The target is the anti-sigma factor antagonist from Brumimicrobium.

Target sequence: MSFSTQLEIQSSICILFFSGTILTKEKVDETLAIVDHELENGQKKFIIDLKELKQINSSGLNLILRIFTHIRNKGGELFLINANKTVSELFKISKLNTVFNISADKQAAINQLNAPEA

Starting binder sequence: SSIEEALEKMSLEELQELLREALASVLRILEKEDEEDEDEEEAAASQKIIDALFKLIDALFKKLQERREEEN

Predicted complex (target, then binder):
């Protein structure tokens, strides 16, 4: 299964839908380009939807980490949603769950992205 | 490979800790790249380190997956 990313924009929030399990350099570059393009256009609020990802390999994690740093570099926020049990446990044992903003579903992430800062 | 041989000898807890350390190292490198001095030589060296760390991370993912399948 090849990796793919689809972008949807809802109410100024960029939602990236990940699917597949194997990354090529070409697909990684395409996904980073999508994110960087939206950051250049002033988008600050991002969600990665992991529902169609059965498991995550090192290439997928590298891509997510690079997206995370690119967004933070521009002052934006990133949420991860819909990780299955296997992926969620990997985030927990690696302590990435303390680095990433992880929400139960899309609406929870949207509510948090739109919440006033304390 | 010698990496896989070393990982085979490690306990589940040791494998998990090594994974955490490897990922923390990647994050520190990526965060440092954000801060500043864009030197092509430094960027290339950092990328080589990240590539090596992800080879280790890939081996760890495979070993941890194998351990879970054996337990189930």
């Amino acid at each position: 299964m090849s990796f793919s990313t689809q972008l949807e924009i809802q109410s100024s929030i960029c939602i990236l839908f990940f699917s597949g399990t194997i990354l090529t350099k070409e697909k990684v570059d395409e996904t980073l380009a999508i994110v960087d393009h939206e950051l250049e256009n002033g988008q600050k609020k991002f969600i990665i939807d992991l529902k169609e990802l059965k498991q995550i390999n090192s290439s997928g994690l590298n891509l997510i980490l690079r997206i995370f740093t690119h967004i933070r570099n521009k002052g934006g926020e990133l949420f991860l949603i819909n990780a299955n049990k296997t992926v969620s446990e990997l985030f927990k044992i690696s302590k990435l769950n303390t680095v990433f903003n992880i929400s139960a579903d899309k609406q929870a992430a949207i509510n948090q992205l739109n919440a006033p800062e304390a | 490979s010698s990496i896989e041989e070393a990982l085979e000898k490690m306990s589940l807890e040791e494998l998990q800790e090594l994974l955490r350390e490897a990922l923390a190292s990647v994050l520190r490198i990526l965060e440092k790249e954000d801060e500043e001095d864009e030197d092509e030589e430094e960027a290339a060296a950092s990328q080589k380190i990240i590539d090596a760390l992800f080879k280790l991370i890939d081996a760890l993912f495979k070993k941890l997956q194998e351990r879970r399948e054996e337990e189930n």

None of these binders has been made or assayed, so every structure and binding effect described is a prediction.

## Step 1: Positions 16, 30 and 65

What happens when the binder changes Q to K at position 16, L to M at position 30 and Q to L at position 65?

Predicted affinity rises, and this design becomes the template on which further edits are made. In binder helix 2, K16 keeps the contact with target I93, and M30 that with target L65, R66 and T69. Position 65, in helix 3, has no stable partner before or after. These unchanged contacts do not explain the gain.

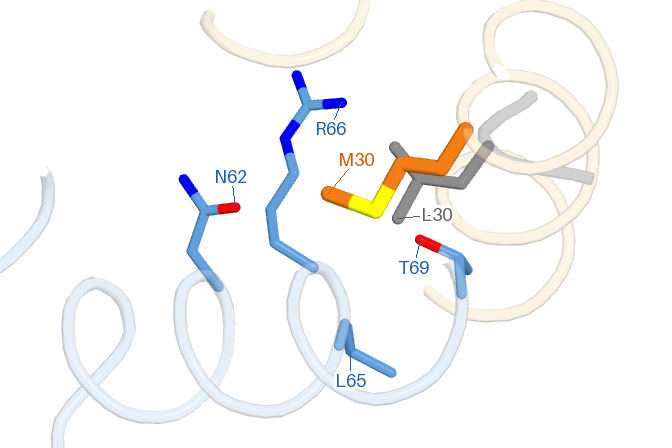
L (gray) to M (orange) at position 30, with target N62, L65, R66 and T69 in blue. Here and below, any dashes link polar atoms that lie close in one sampled model; a bond that most other predictions lack is treated as absent in the text.

## Step 2: Positions 35, 47 and 61

How does the template respond to E to L at position 35, Q to V at position 47 and F to M at position 61?

The edits are predicted to impair binding severely and are dropped. Valine cannot make Q47's hydrogen bond to target R66, and methionine replaces a ring resting on target S58 and L90. E35 has no regular partner. The variant cannot be placed reliably, so the cause stays open.

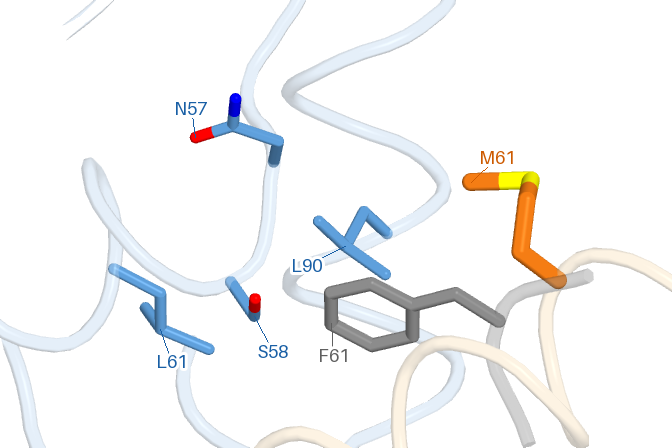
F to M at position 61, overlaid on the earlier pose, with target N57, S58, L61 and L90.

## Step 3: Positions 23, 31 and 64

What follows from L to M at position 23, E to R at position 31 and L to K at position 64?

Predicted affinity falls sharply, and the template stays. Its L23 lies against target L61 and L96, its E31 forms a salt bridge with target R72, and its L64 grazes target I93. Reversing the charge at position 31 could cause repulsion, but there is no dependable structure to check.

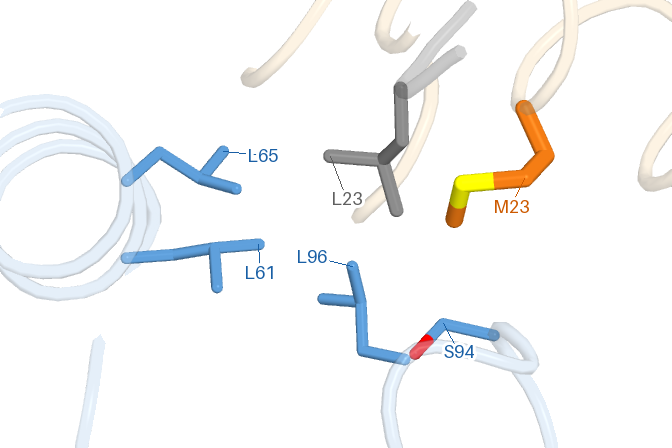
L to M at position 23, with target L61, L65, S94 and L96.

## Step 4: Positions 20, 30 and 54

What about R to Y at position 20, M to D at position 30 and F to L at position 54?

This variant is far inferior by the score and is discarded, its placement uncertain. In the template, R20 hydrogen-bonds to the backbone of target I93, and F54 covers target S58, L61 and N62. Putting a charged aspartate where M30 meets the target's nonpolar L65 may be costly, though no edit is isolated.

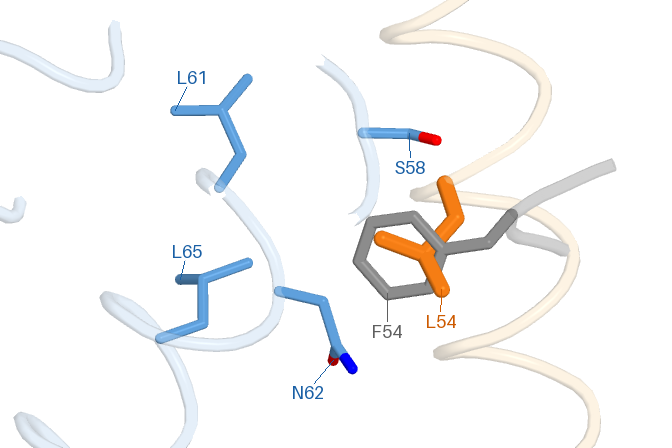
F to L at position 54, with target S58, L61, N62 and L65.

## Step 5: Position 19

What does L to I at position 19 do alone?

It is predicted to weaken binding greatly, so leucine stays. Binder L19, in helix 2, rests on target S94, while the variant yields no trustworthy complex. Isoleucine is the same size but branches nearer the backbone, suggesting that shape or helix preference matters here.

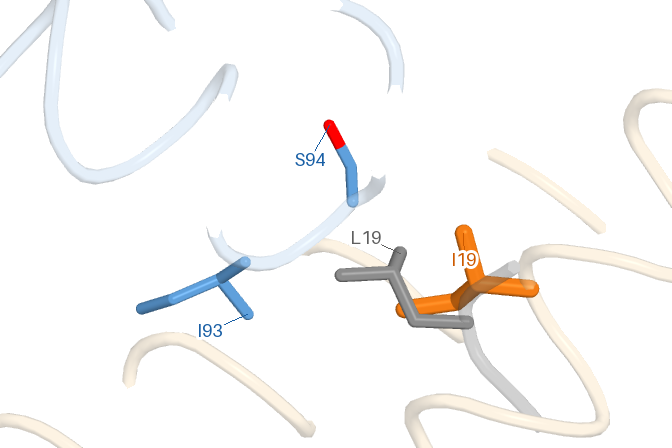
L to I at position 19, overlaid on the earlier pose, with target I93 and S94.

## Step 6: Position 35

How does E to T at position 35 fare?

Predicted affinity is about level, and the edit is not kept. E35, in binder helix 2, makes no lasting target contact, and threonine only brushes target N73. So peripheral a position probably contributes little with either residue.

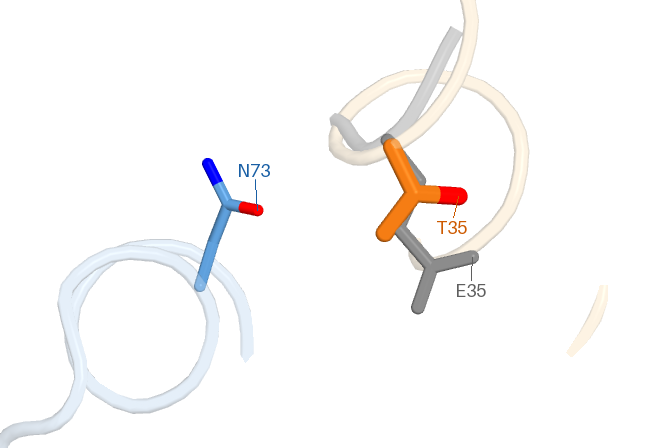
E to T at position 35, with target N73.

## Step 7: Positions 16, 27 and 31

What comes of K to I at position 16, L to F at position 27 and E to Q at position 31?

Predicted affinity falls steeply, and all three are dropped. In the template, K16 touches target I93 and L27 fits against target L65 and F68. A ring at position 27 might crowd that patch, and neutral Q31 cannot keep the salt bridge to target R72. Without a reliable pose, both explanations are conjecture.

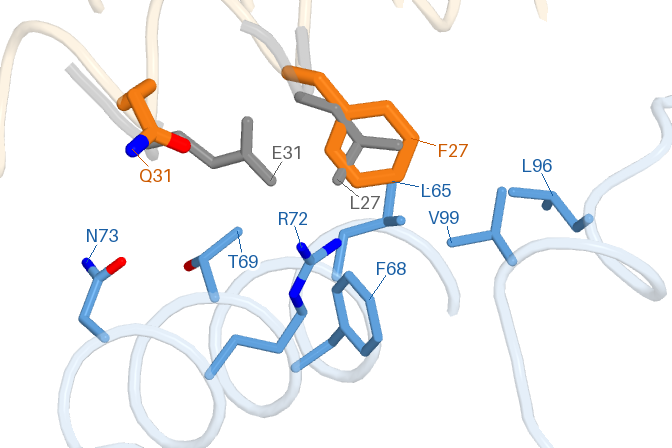
L to F at position 27 and E to Q at position 31, with target L65, F68, T69, R72, N73, L96 and V99.

## Step 8: Positions 31 and 61

What is the effect of E to K at position 31 with F to Y at position 61?

The pair is predicted to impair binding and is set aside. K31 loses the salt bridge to target R72 and finds no replacement. Y61 keeps target L90 but trades target S58 for L61. The lost charge pair is a plausible cause, although the added hydroxyl may contribute.

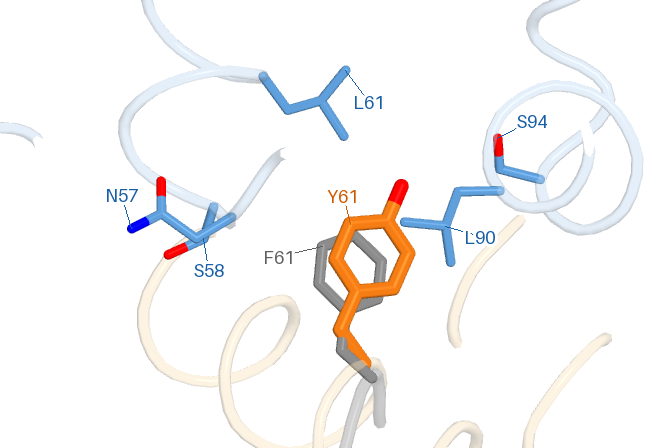
F to Y at position 61, with target N57, S58, L61, L90 and S94.

## Step 9: Positions 47 and 61

How do Q to R at position 47 and F to I at position 61 compare with the template?

The variant is superior by the score and becomes the template. In helix 3, R47 gives up the hydrogen bond to target R66, while I61 still meets target S58 and L90. Binder L23 also loses target L61. A smaller nonpolar residue may fit position 61 better, but the contacts do not account for the gain.

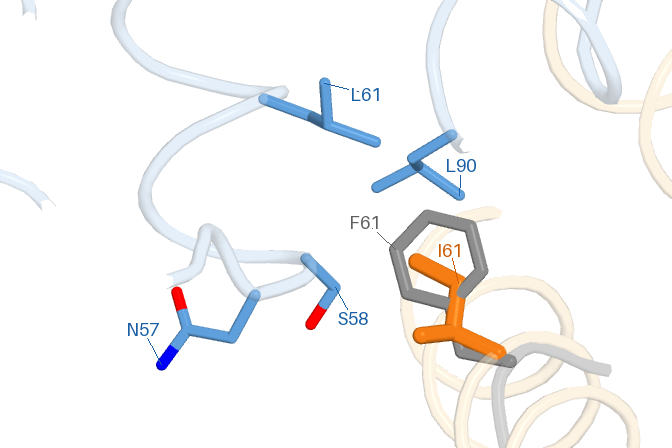
F to I at position 61, with target N57, S58, L61 and L90.

## Step 10: Positions 19, 33 and 68

What results from L to I at position 19, E to Q at position 33 and R to H at position 68?

They are predicted to weaken binding greatly and are rejected. I19 leaves target S94 and only skims target L90 and I93. Q33 loses a salt bridge to target R66, and H68 a faint contact with target E89. Binder L27, M30 and D58 also lose packing. Given step 5, I19 could explain much of this.

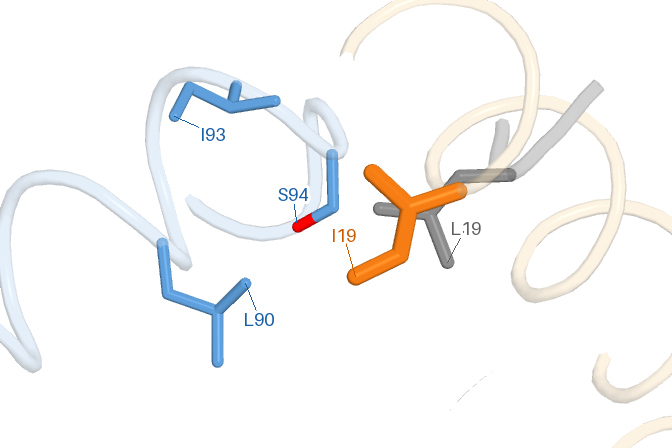
L to I at position 19, with target L90, I93 and S94.

## Step 11: Positions 20 and 61

What happens with R to K at position 20 and I to V at position 61?

Predicted affinity falls, so the template stands. K20 still lies along target S94 and K95 but lacks arginine's hydrogen bond to the target I93 backbone. V61 retains target L90 and loses S58. Shorter reach at either position may be responsible.

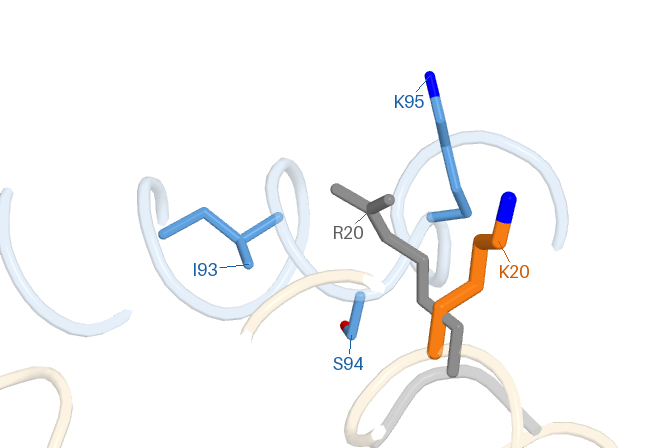
R to K at position 20, with target I93, S94 and K95.

## Step 12: Position 54

What does F to Y at position 54 bring?

The result is inferior by the score and is not kept. In helix 3, Y54 gains a backbone hydrogen bond with target S58 and a hydrogen bond to target N62, but loses packing on target L61. Binder L27 also loses target F68. The new polar contacts may not repay the lost packing and the cost of drawing a hydroxyl out of water.

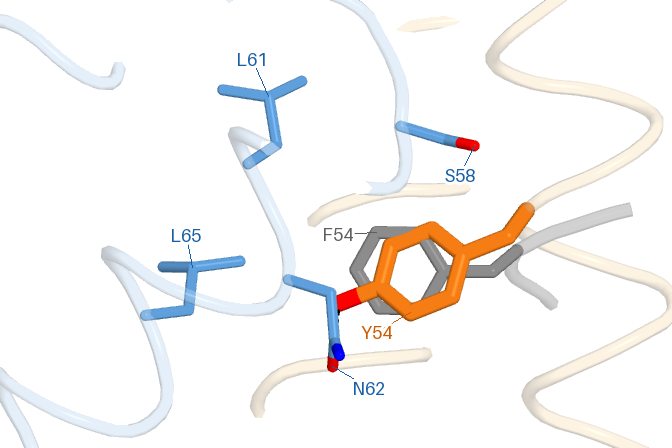
F to Y at position 54, with target S58, L61, N62 and L65.

## Step 13: Positions 20, 34 and 64

How do R to Q at position 20, D to E at position 34 and L to K at position 64 fare?

Predicted affinity falls a long way, and the template is retained. Its R20 and L64 both reach target I93, and its D34 sits against target N73. Lysine may suit the target's nonpolar I93 poorly, consistent with step 3, but neither variant isolates it or has a well-defined pose.

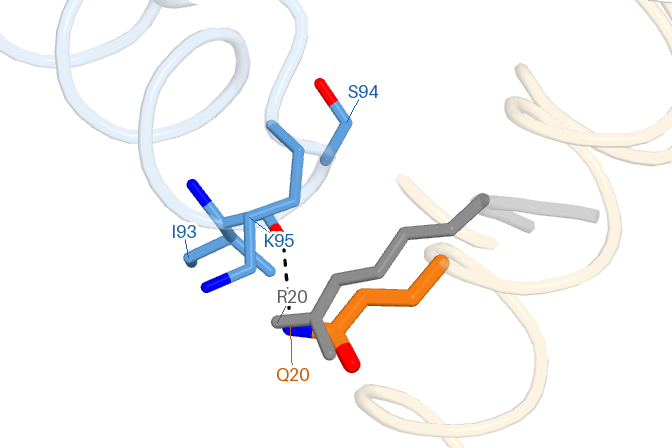
R to Q at position 20, with target I93, S94 and K95.

## Step 14: Position 54

What does F to L at position 54 do by itself?

It is predicted to strengthen binding and enters the template. L54 keeps target S58 and N62, loses target L61 and adds a backbone hydrogen bond with S58. Binder M30 now reaches target N62, binder I57 meets target S58, and binder D34 hydrogen-bonds to target N73. A smaller nonpolar side chain may let both helices settle closer. The loss in step 4 thus probably involves its other edits.

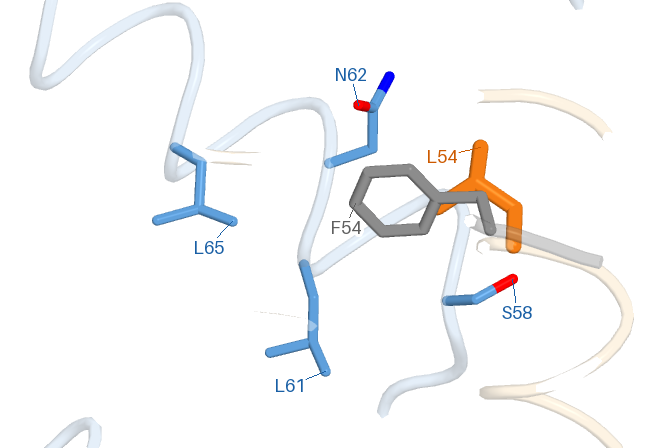
F to L at position 54, with target S58, L61, N62 and L65.

## Step 15: Positions 30 and 33

What about M to S at position 30 with E to K at position 33?

The pair is predicted to impair binding heavily and is discarded. Serine is probably too small to replace M30 across target N62, L65, R66 and T69, and lysine puts a positive charge where E33 pairs with target R66. No credible complex emerges to distinguish these explanations.

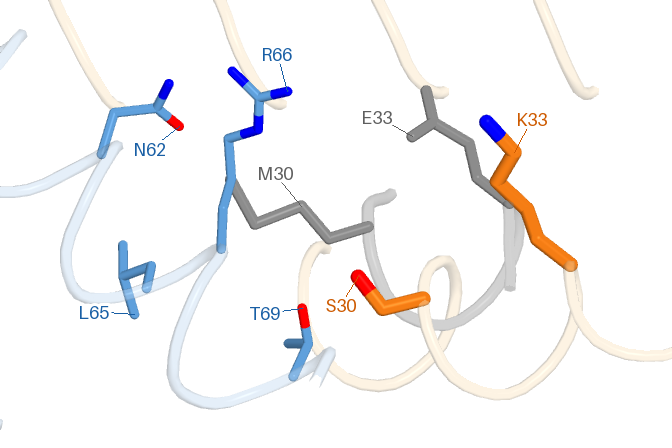
M to S at position 30 and E to K at position 33, with target N62, L65, R66 and T69.

## Step 16: Positions 20 and 61

What follows from R to Q at position 20 and I to F at position 61?

Predicted affinity falls, and neither edit is adopted. Q20 preserves the hydrogen bond to the target I93 backbone and removes a positive charge near target K95. F61 keeps target L90 and exchanges target N57 for L61. Since glutamine keeps its contacts, the bulkier ring is the likelier cause, in line with step 9.

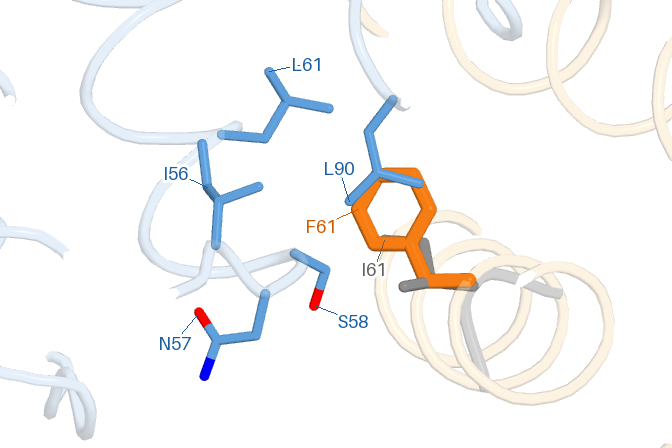
I to F at position 61, with target I56, N57, S58, L61 and L90.

## Step 17: Positions 20, 34 and 54

How does the template take R to D at position 20, D to Y at position 34 and L to Q at position 54?

The variant is far inferior by the score and is dropped. Its pose is unresolved, so any reason is tentative. D20 may be too short to reach the target backbone, Y34 may disrupt hydrogen bonds to target T69 and N73, and Q54 makes a packing position polar.

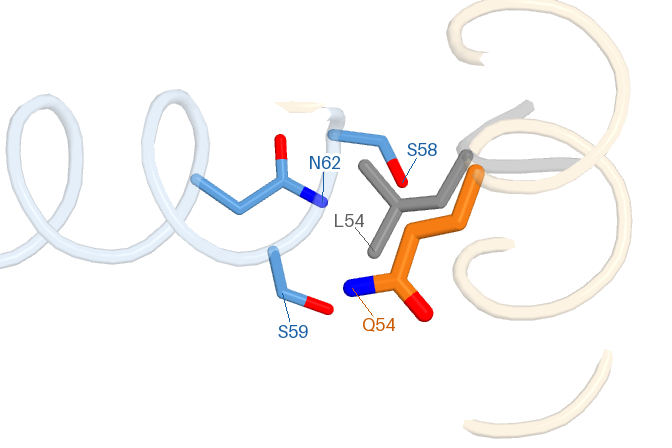
L to Q at position 54, with target S58, S59 and N62.

## Step 18: Positions 20, 55 and 58

What comes of R to Q at position 20, K to E at position 55 and D to M at position 58?

Together they are predicted to improve binding, and all join the template. Q20 removes the like charge beside target K95 and shifts its hydrogen bond from the backbone of target I93 to that of S94. M58 gives up aspartate's hydrogen bonds to target S58 but spreads over target N57, S58 and L90. Position 55, previously unengaged, now hydrogen-bonds to target S58. Broader packing with a replacement polar partner may explain the gain, though the credit cannot be divided.

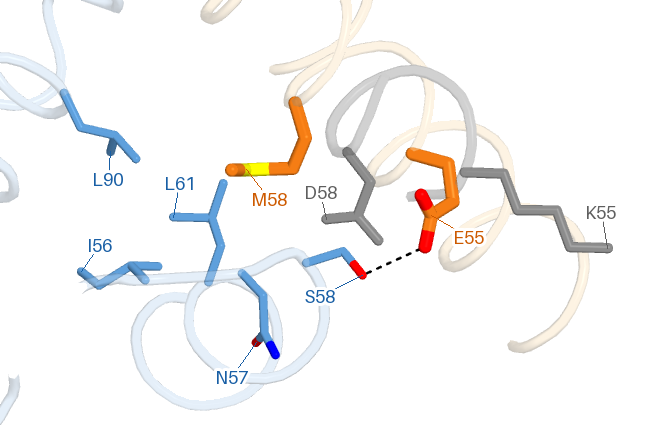
D to M at position 58 and K to E at position 55, with target I56, N57, S58, L61 and L90.

## Step 19: Position 47

What is the effect of R to E at position 47?

Predicted affinity is essentially unchanged, and the template keeps arginine. Binder R47 lies near the target's positive K25 and R66, whereas E47 rests against K25. Relieving that repulsion brings no clear benefit, perhaps because water screens these charges.

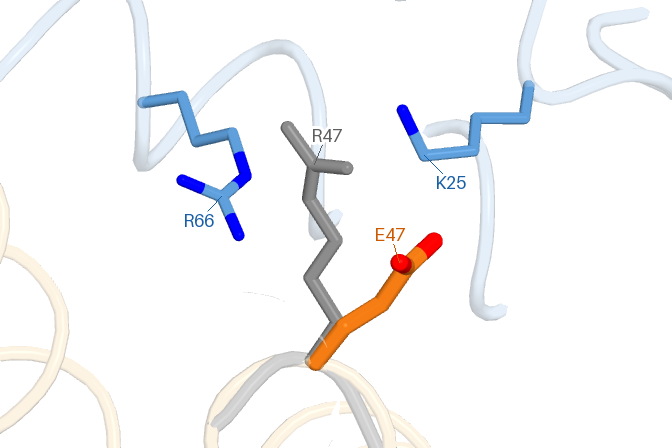
R to E at position 47, with target K25 and R66.

## What the target wants

The best design is the template from step 18, which also carries the edits of steps 1, 9 and 14. Its modelled interface is confident, and it is far superior to the start by the score.

Final binder sequence: SSIEEALEKMSLEELKELLQEALASVLRIMEKEDEEDEDEEEAAASRKIIDALLELIMALIKKLLERREEEN

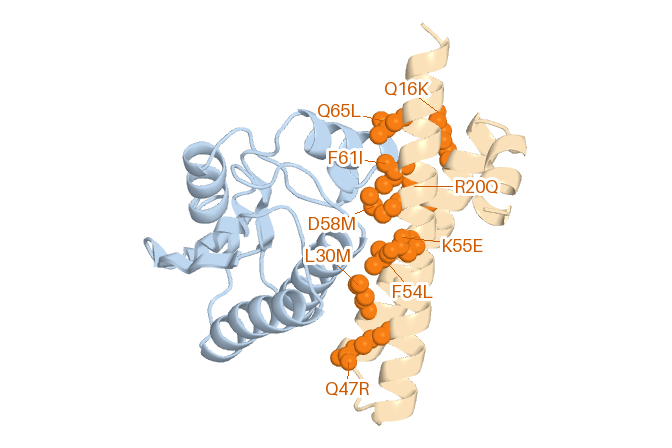
The final complex, with the target pale blue, the binder pale orange and side chains that differ from the start as orange spheres.

On binder helix 2, the predictions favor nonpolar L19, L23, L27 and M30, facing target S94, L96 and the patch around L65. Beside them, acidic E31 and E33 pair with target R72 and R66, D34 hydrogen-bonds to target N73, and Q20 donates a hydrogen bond to the target backbone.

On helix 3, they favor nonaromatic, hydrophobic side chains: L54 against target L61 and N62, with M58 and I61 around target L90. Binder E55 supplies a polar partner for target S58, binder L64 and L65 cover target I93, and binder R68 pairs with target E89.

Single edits argue most clearly against isoleucine at position 19 and for leucine over either ring tried at position 54. Combined edits suggest avoiding small polar residues at 30, loss of the acids at 31 and 33, aromatics at 61 and lysine at 64. The lone edits at 35 and 47 matter little. Overall, the predictions appear to favor well-fitting nonpolar side chains flanked by complementary charges, and an extra hydrogen bond does not by itself ensure a gain.